Tuning an antibody Fv against NapD

The target is the chaperone NapD from Enterobacterales.

Target sequence: MSNEMWHVCGLVVQAKPEAVPAVAEALAAMPETEVAATEQEKGKLVVVMQSEDSNALLDRIESARNVAGVLAVSLVYHQQDEQGEDTP

Starting design, with its heavy chain (HC) and light chain (LC) each numbered sequentially: VH: QVQLVQSGAEVKKPGSSVKVSCKASGGDEDPLVMHWVRQAPGQGLEWMGIIIFVVDKAYYNQRFKGRVTITADESTSTAYMELSSLRSEDTAVYYCARLGVGEIFSPLLDVWGQGTLVTVSS VL: DIVMTQTPLSLSVTPGQPASISCRSSQSVVFGNRYTFLHWYLQKPGQSPQLLIYEVSNRFSGVPDRFSGSGSGTDFTLKISRVEAEDVGVYYCMQSLLNPLTFGQGTKLEIK

Here is the predicted structure of the unmutated complex.
Amino acid sequence: MSNEMWHVCGLVVQAKPEAVPAVAEALAAMPETEVAATEQEKGKLVVVMQSEDSNALLDRIESARNVAGVLAVSLVYHQQDEQGEDTP
Amino acid sequence: QVQLVQSGAEVKKPGSSVKVSCKASGGDEDPLVMHWVRQAPGQGLEWMGIIIFVVDKAYYNQRFKGRVTITADESTSTAYMELSSLRSEDTAVYYCARLGVGEIFSPLLDVWGQGTLVTVSS
Amino acid sequence: DIVMTQTPLSLSVTPGQPASISCRSSQSVVFGNRYTFLHWYLQKPGQSPQLLIYEVSNRFSGVPDRFSGSGSGTDFTLKISRVEAEDVGVYYCMQSLLNPLTFGQGTKLEIK
């Protein structure tokens, strides 16, 4: 019902360097969430999320903020992906 | 303080291509993303696209479909924008810009390069 | 594409007097009912654009408190309480909710 238009967002996640592997695992386990890259020594992860609307994206971003070891989450881009408008 | 330094002005003929570079220096962190924005003489700002350095993935304004290629070299903290099949309407100042440091949630452009004038002589 | 429309396109202001610039988006620029991705930039003569206000009303670092922003949904305003000579330039609103990022047409502010 609500997946006629897909939203794609990119995030930078900051974490303590020692926490990066555990944070990456926790984020990758989230629905429609991919850890695209990590820079462990700098405490940074690049994460891509997709969802059917921006409320769902924000809820998932808030969940990411609550992962143990996460210090900050910044949204670096957001776009609509019409290829996902029929089904996820 | 992060600075974005762009390559010098270019004069090009219609139908050719231009490649503008943008190097980040002087900051604590390498850039994670780089945006490209252009401004024709006497006109407003037009977003061209963004690249995410770590994954070398670019997203483009569809207005430039097939003519713009944005790439990055993470090892040198440098982004490139190449615009092909140049027309006189492409005469503009081309800016690189990036998202600044971490506490602001929204995507925004808080550090800008000095601009590169590209003149396409008709 | 989200179209950003500024009014007026040109302003001439006596020093010390207030100025007000309006920006309207063609659709909501609100993310998740919590964030409004509307920002203001100033491009001074001969310079690159610089960030003034982010997320409607937050002044960026170093921006004087005579600048303020307000608005919601699709209707936004930048105000300068007392215009100074250094405020001359072109003001742009910008939305960052959806790609492509889009700017208003610009409002040129001059001193008369």

Every structure here, like every gain, loss or tie, is a computed estimate rather than a measurement.

Round 1 makes HC I52E + L99M + P107E, and the predicted effect is negative. HC Ile52, in CDR-H2, rests against NapD Tyr77, while HC Leu99 and Pro107, in CDR-H3, together cover NapD Leu75 and Val76. The replacements at HC 52 and 99 only graze the target. HC Glu107 keeps NapD Val76 and hydrogen bonds to the Tyr77 backbone. Charged side chains probably suit this nonpolar patch poorly, though no single mutation can be blamed. The starting sequence remains the working design.

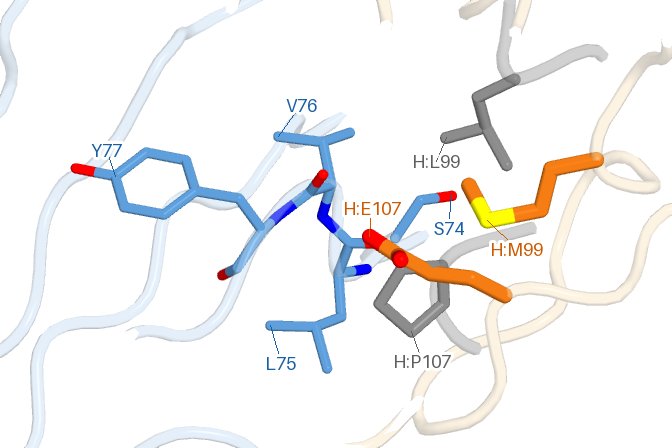
HC P107E and L99M beside NapD Ser74 to Tyr77, with old side chains in gray, new ones in orange and target residues in blue. In every panel, a dashed line is a polar contact in that particular model; the text counts only contacts that most of the models share.

Round 2 reverses a charge in CDR-H1 with HC E29R, and predicted affinity is essentially unchanged. Neither glutamate nor arginine makes a lasting contact with NapD, which likely explains why the charge matters so little. The mutation is not kept.

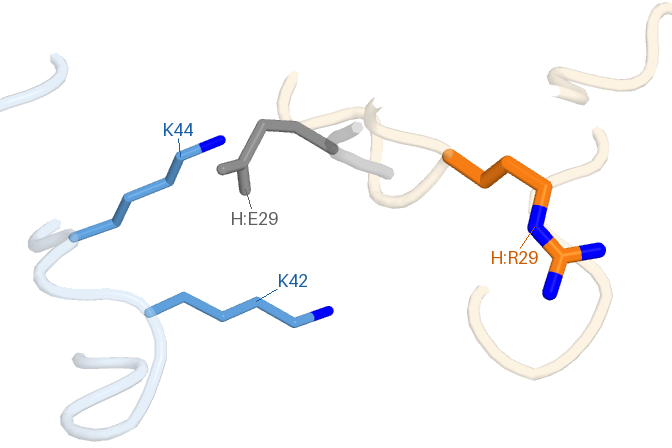
HC E29R, shown with NapD Lys42 and Lys44.

In round 3, HC P107V comes out level in the prediction. Proline touches both NapD Leu75 and Val76, whereas valine holds only the latter. Small contacts appear elsewhere, but HC Phe105 loses its backbone hydrogen bond to NapD Leu75. Another compact, nonpolar residue seems acceptable here without offering an advantage, and proline stays.

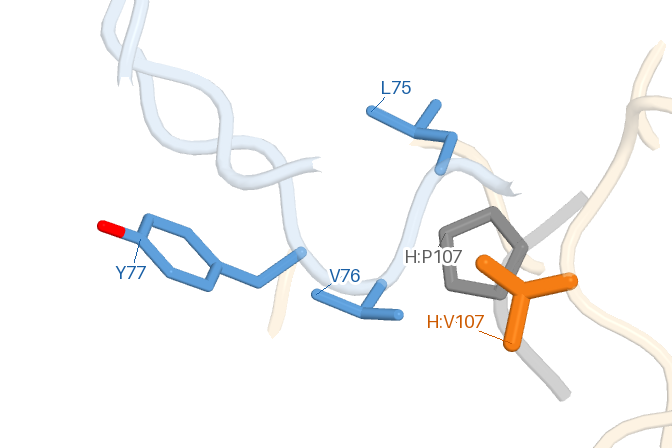
HC P107V next to NapD Leu75, Val76 and Tyr77.

Round 4 combines HC E29D + HC L32I + LC G32R, with a neutral predicted effect. In CDR-H1, HC Asp29 just brushes NapD Lys44, and HC Ile32 meets NapD Val12 and Lys44 as leucine does. In CDR-L1, arginine turns glycine's faint contacts into a hydrogen bond to the NapD Asn55 backbone, packing with Asn55 and Leu58, and a salt bridge to Asp59. The contacts do not explain why this brings no gain. None of the mutations is carried forward.

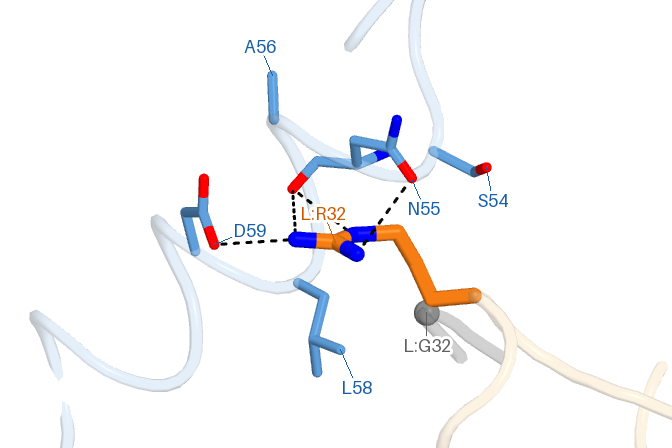
LC G32R among NapD Ser54, Asn55, Leu58 and Asp59.

Round 5 introduces HC V54L in CDR-H2, and predicted affinity increases. Valine touches NapD Ala37 and Val46. Leucine, one carbon larger, keeps both and reaches Thr38, Glu39, Lys44 and Leu45 along the same target strands. Nearby, HC Ile52 picks up NapD Val76. The longer side chain appears to fill space that valine leaves open, burying more surface without adding a polar group that needs a partner. This variant becomes the working design.

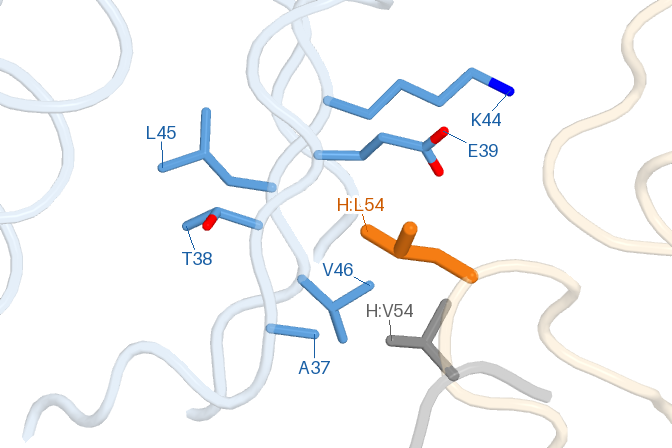
HC V54L with NapD Ala37 to Glu39 and Lys44 to Val46.

With LC G32E, round 6 comes out behind in the prediction. Glycine hydrogen bonds to NapD Ser54 through its backbone. Glutamate also bonds to that serine and lies against it and Asn55, but elsewhere HC Leu54 loses NapD Lys44 and Leu45. The nearby target helix carries Asp59 and Glu62, so added negative charge may be unwelcome, which would fit the tolerance of arginine in round 4. Glycine stays.

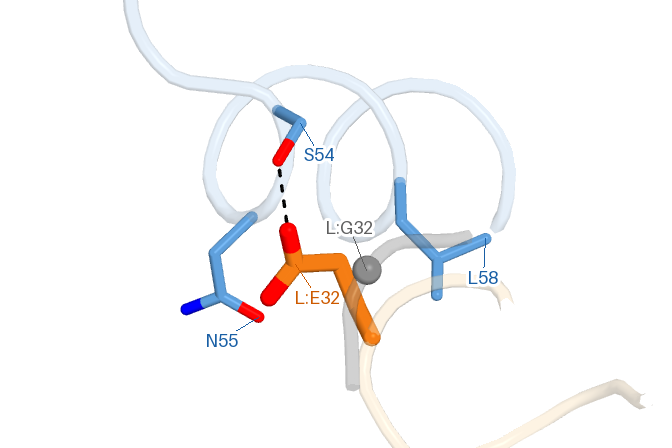
LC G32E alongside NapD Ser54, Asn55 and Leu58.

Round 7 tries HC F105V + LC F31H + LC N33L, and predicted affinity decreases. The two phenylalanines, from CDR-H3 and CDR-L1, converge on NapD Leu58 and Ile61 and spread over the surrounding surface. HC Val105 is left with NapD Arg65 and a backbone hydrogen bond to Leu75, while LC His31 retains only NapD Leu58. LC Leu33 loses asparagine's slight touch on NapD Asn55. Uncovering the helix's hydrophobic face is a plausible cause, although the mutations cannot be separated. All are dropped.

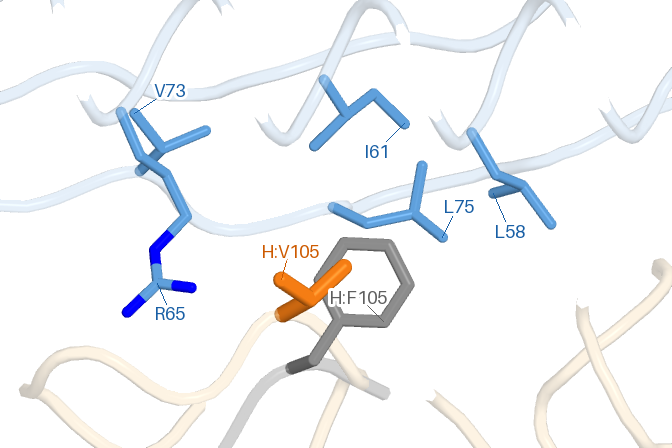
HC F105V facing NapD Leu58, Ile61, Arg65 and Leu75.

Round 8 makes LC N99L in CDR-L3, and the predicted effect is positive. Asparagine only skims NapD Tyr77 and His78, whereas leucine settles against Tyr77 and Gln79. LC Phe31 also gains a contact with NapD Cys9. A tyrosine ring offers a broad nonpolar surface, which leucine probably matches better than a small amide does. LC Leu99 joins HC Leu54 in the working design.

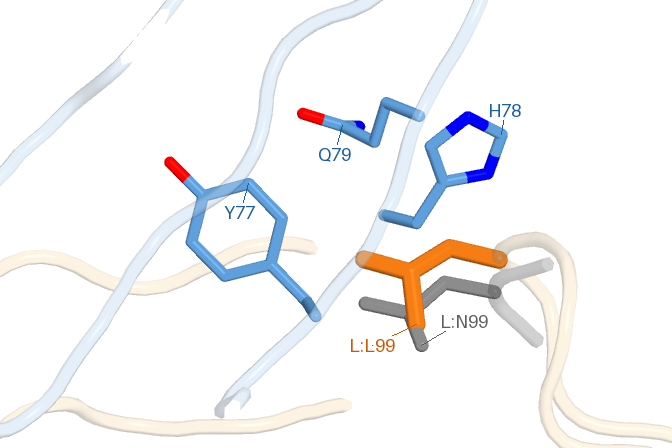
LC N99L beside NapD Tyr77, His78 and Gln79.

In round 9, HC P107I + LC L98R + LC L99N comes out far behind in the prediction. HC Ile107 preserves proline's contacts with NapD Leu75 and Val76. LC Arg98 keeps NapD Gln80 and forms a salt bridge to Glu82, but gives up His78 and Gln79. LC Asn99 holds NapD Tyr77 and also loses Gln79, and the hydrogen bond from HC Tyr59 to NapD Tyr77 disappears. Undoing round 8 likely accounts for part of the fall, with the other mutations' shares unknown. The working design is unchanged.

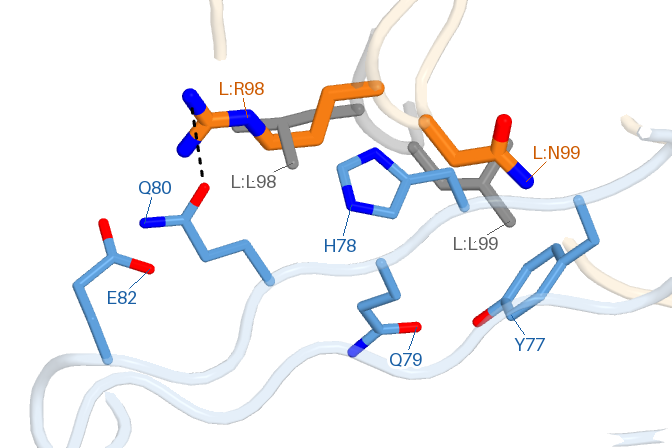
LC L98R and L99N along NapD Tyr77 to Gln80 and Glu82.

Round 10 tests LC L99S alone, and predicted affinity decreases. Serine still touches NapD Tyr77 and gains a backbone hydrogen bond with His78, but it no longer reaches Gln79. Both small polar residues seen at this position trail leucine, suggesting that nonpolar bulk is worth more here than the extra bond. Leucine is retained.

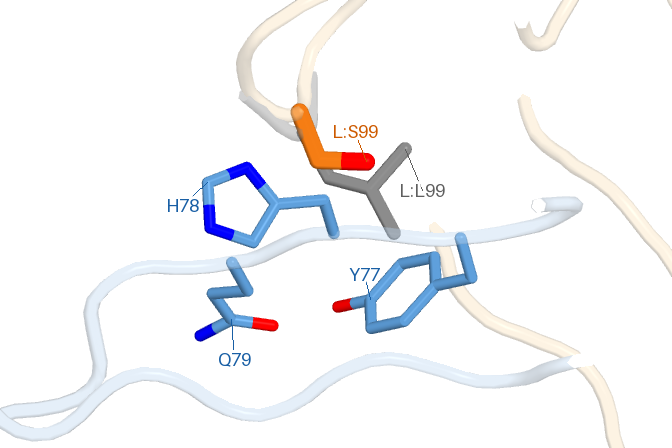
LC L99S with NapD Tyr77, His78 and Gln79.

HC V55L, in round 11, makes no appreciable difference to predicted affinity. This CDR-H2 valine leans on NapD Val46, and leucine adds NapD Ala36. The substitution that helps at neighboring HC 54 thus brings no benefit here, perhaps because the added contact buries little surface. Valine stays.

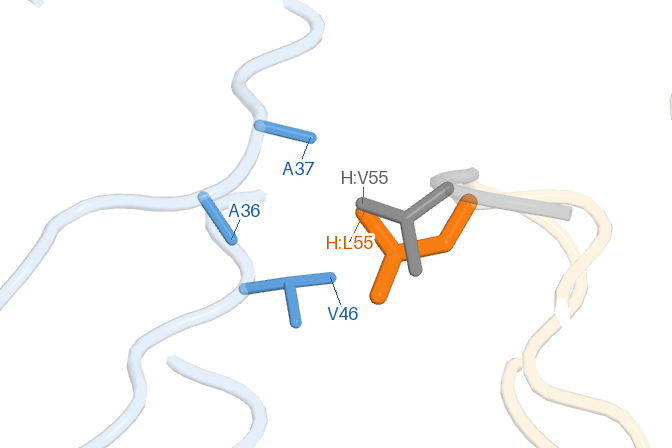
HC V55L near NapD Ala36, Ala37 and Val46.

Round 12 makes LC N33S in CDR-L1, and the prediction is a tie. Asparagine is in marginal contact with NapD Asn55, while serine hydrogen bonds to it through both backbone and side chain. Such bonds replace ones that polar groups already make with water, which may be why the net return is so small. The mutation is set aside.

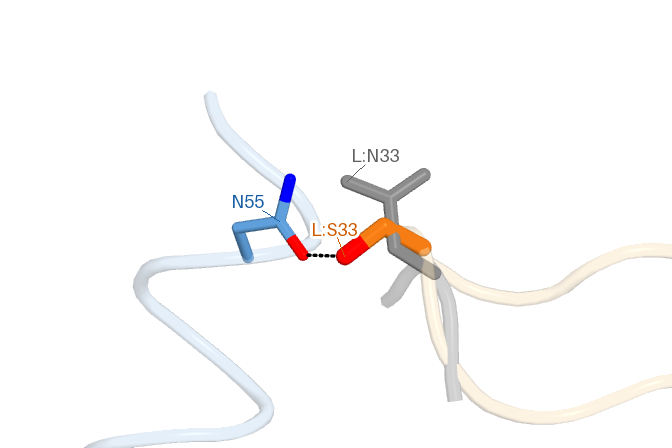
LC N33S next to NapD Asn55.

Round 13 brings together HC E29D + HC V101L + LC L98F, and predicted affinity holds steady. HC Asp29 again comes just within reach of NapD Lys44. In CDR-H3, HC Leu101 lies against NapD Val12, where valine only brushes Ser74. LC Phe98 covers the same NapD stretch as leucine, His78 to Gln80. These swaps largely preserve chemical character, which probably explains the even result. None is adopted.

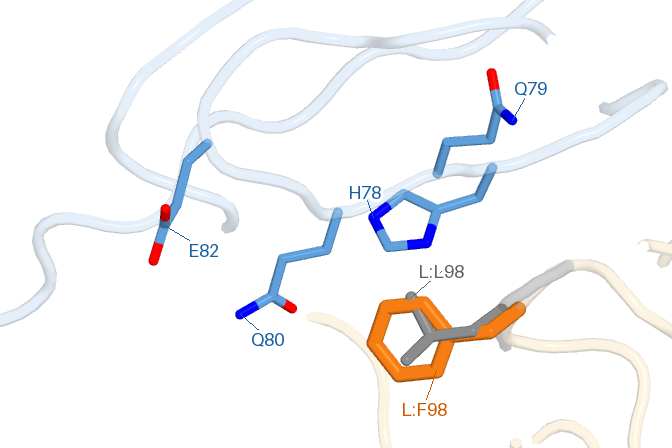
LC L98F alongside NapD His78, Gln79, Gln80 and Glu82.

For HC P107N in round 14, the predicted effect is negative. Asparagine stays against NapD Val76 and hydrogen bonds to its backbone, but loses proline's contact with Leu75. HC Leu99 also lets go of NapD Val76, and HC Phe105 of NapD Leu75. Since valine is tolerated here and the glutamate variant also falls behind, the position seems to prefer a nonpolar side chain. Proline remains.

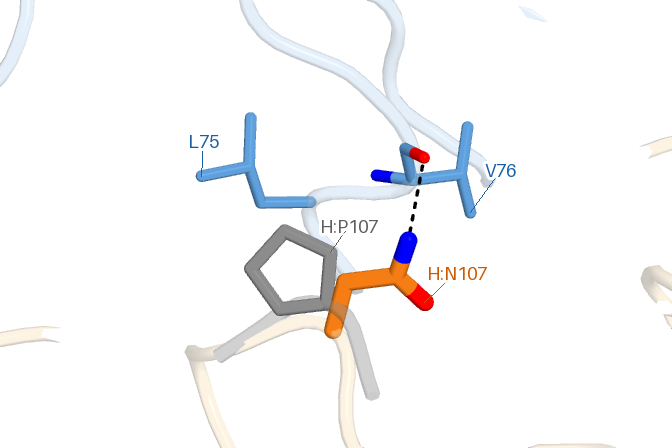
HC P107N beside NapD Leu75 and Val76.

Round 15 changes CDR-H3 with HC L99N + V101L + F105M and comes out ahead in the prediction. HC Asn99 has only a light touch on NapD Val76, where leucine sits firmly, and HC Leu101 stays on the fringe much as valine does. HC Met105 keeps NapD Leu58 and Ile61 but loses Leu75. These local contacts do not explain the gain. CDR-H1 shifts too: HC Asp30 trades its salt bridge with NapD Lys42 for hydrogen bonds to Gln14 and Lys44, and HC Pro31 takes over NapD Val12 from HC Leu32. That rearrangement may contribute, but the credit belongs to the mutations as a set, and all enter the working design.

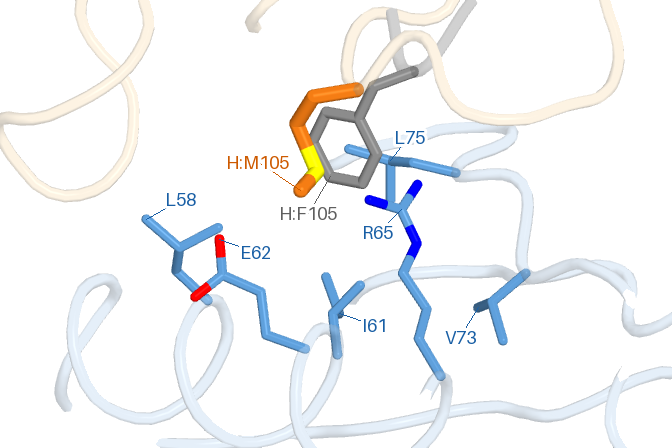
HC F105M with NapD Leu58, Ile61, Glu62, Arg65 and Leu75.

Round 16 applies HC P31V + V33I + V55L, and predicted affinity decreases. In CDR-H1, HC Pro31 nestles against NapD Val12, Gln14 and Lys44, whereas valine makes no lasting contact, and HC Asp30 loses its hydrogen bonds. HC Ile33 keeps NapD Val76 and adds Val12, while HC Leu55 matches valine's contacts with NapD Ala36 and Val46. Because HC V55L is neutral in round 11, suspicion falls on CDR-H1, where proline's rigid ring may hold the loop in place, though that mutation is never tested alone. The set is dropped.

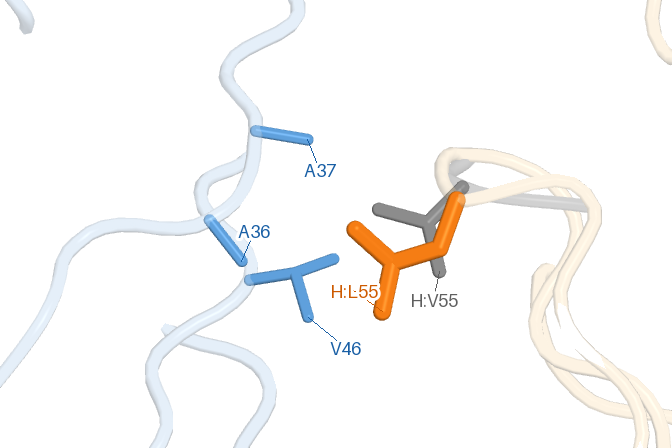
HC V55L, shown with NapD Ala36, Ala37 and Val46.

The best design overall is the one from round 15, carrying HC V54L + L99N + V101L + F105M and LC N99L. It comes out far ahead of the start in the prediction, and its interface is modelled with confidence.

Final design: VH: QVQLVQSGAEVKKPGSSVKVSCKASGGDEDPLVMHWVRQAPGQGLEWMGIIIFLVDKAYYNQRFKGRVTITADESTSTAYMELSSLRSEDTAVYYCARNGLGEIMSPLLDVWGQGTLVTVSS VL: DIVMTQTPLSLSVTPGQPASISCRSSQSVVFGNRYTFLHWYLQKPGQSPQLLIYEVSNRFSGVPDRFSGSGSGTDFTLKISRVEAEDVGVYYCMQSLLLPLTFGQGTKLEIK

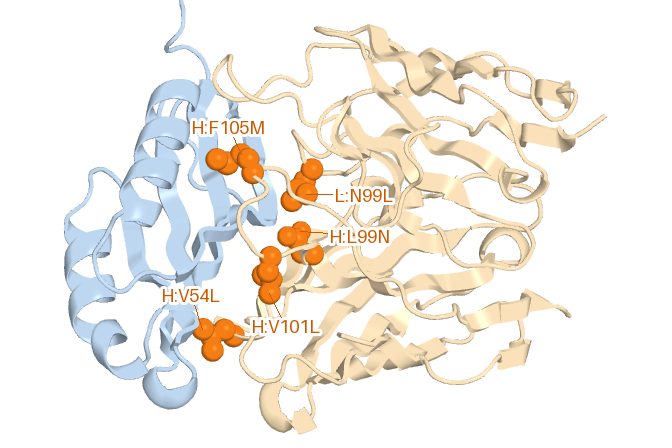
The whole final complex, with NapD in pale blue, the binder in pale orange and the side chains that differ from the start as orange spheres.

Against NapD, the predictions chiefly favor well-fitted nonpolar side chains. The clearest cases are leucine at HC 54, spanning the target strands around Ala37 and Val46, and leucine at LC 99, against NapD Tyr77 and Gln79. The target stretch from Leu75 to Tyr77 is also covered by HC Val33, Ile52, Tyr59 and Pro107 and by LC Phe37, with proline or valine preferred at HC 107. LC Leu97 and Leu98 extend that cover to NapD Gln80.

On the target helix, the favored designs place large hydrophobic residues over Leu58 and Ile61: phenylalanine at LC 31, and at HC 105 either phenylalanine or, together with HC Asn99 and Leu101, methionine. Around these patches, LC Arg34 pairs with NapD Asp59 and Glu62, and HC Asp30 and Pro31 meet NapD Gln14 and Lys44.

The predictions argue against small polar residues at LC 99, polar ones at HC 107, glutamate at LC 32, and combinations that uncover the helix or remove HC Pro31. A new hydrogen bond or salt bridge is no assurance of higher predicted affinity, especially when it comes at the cost of nonpolar contact.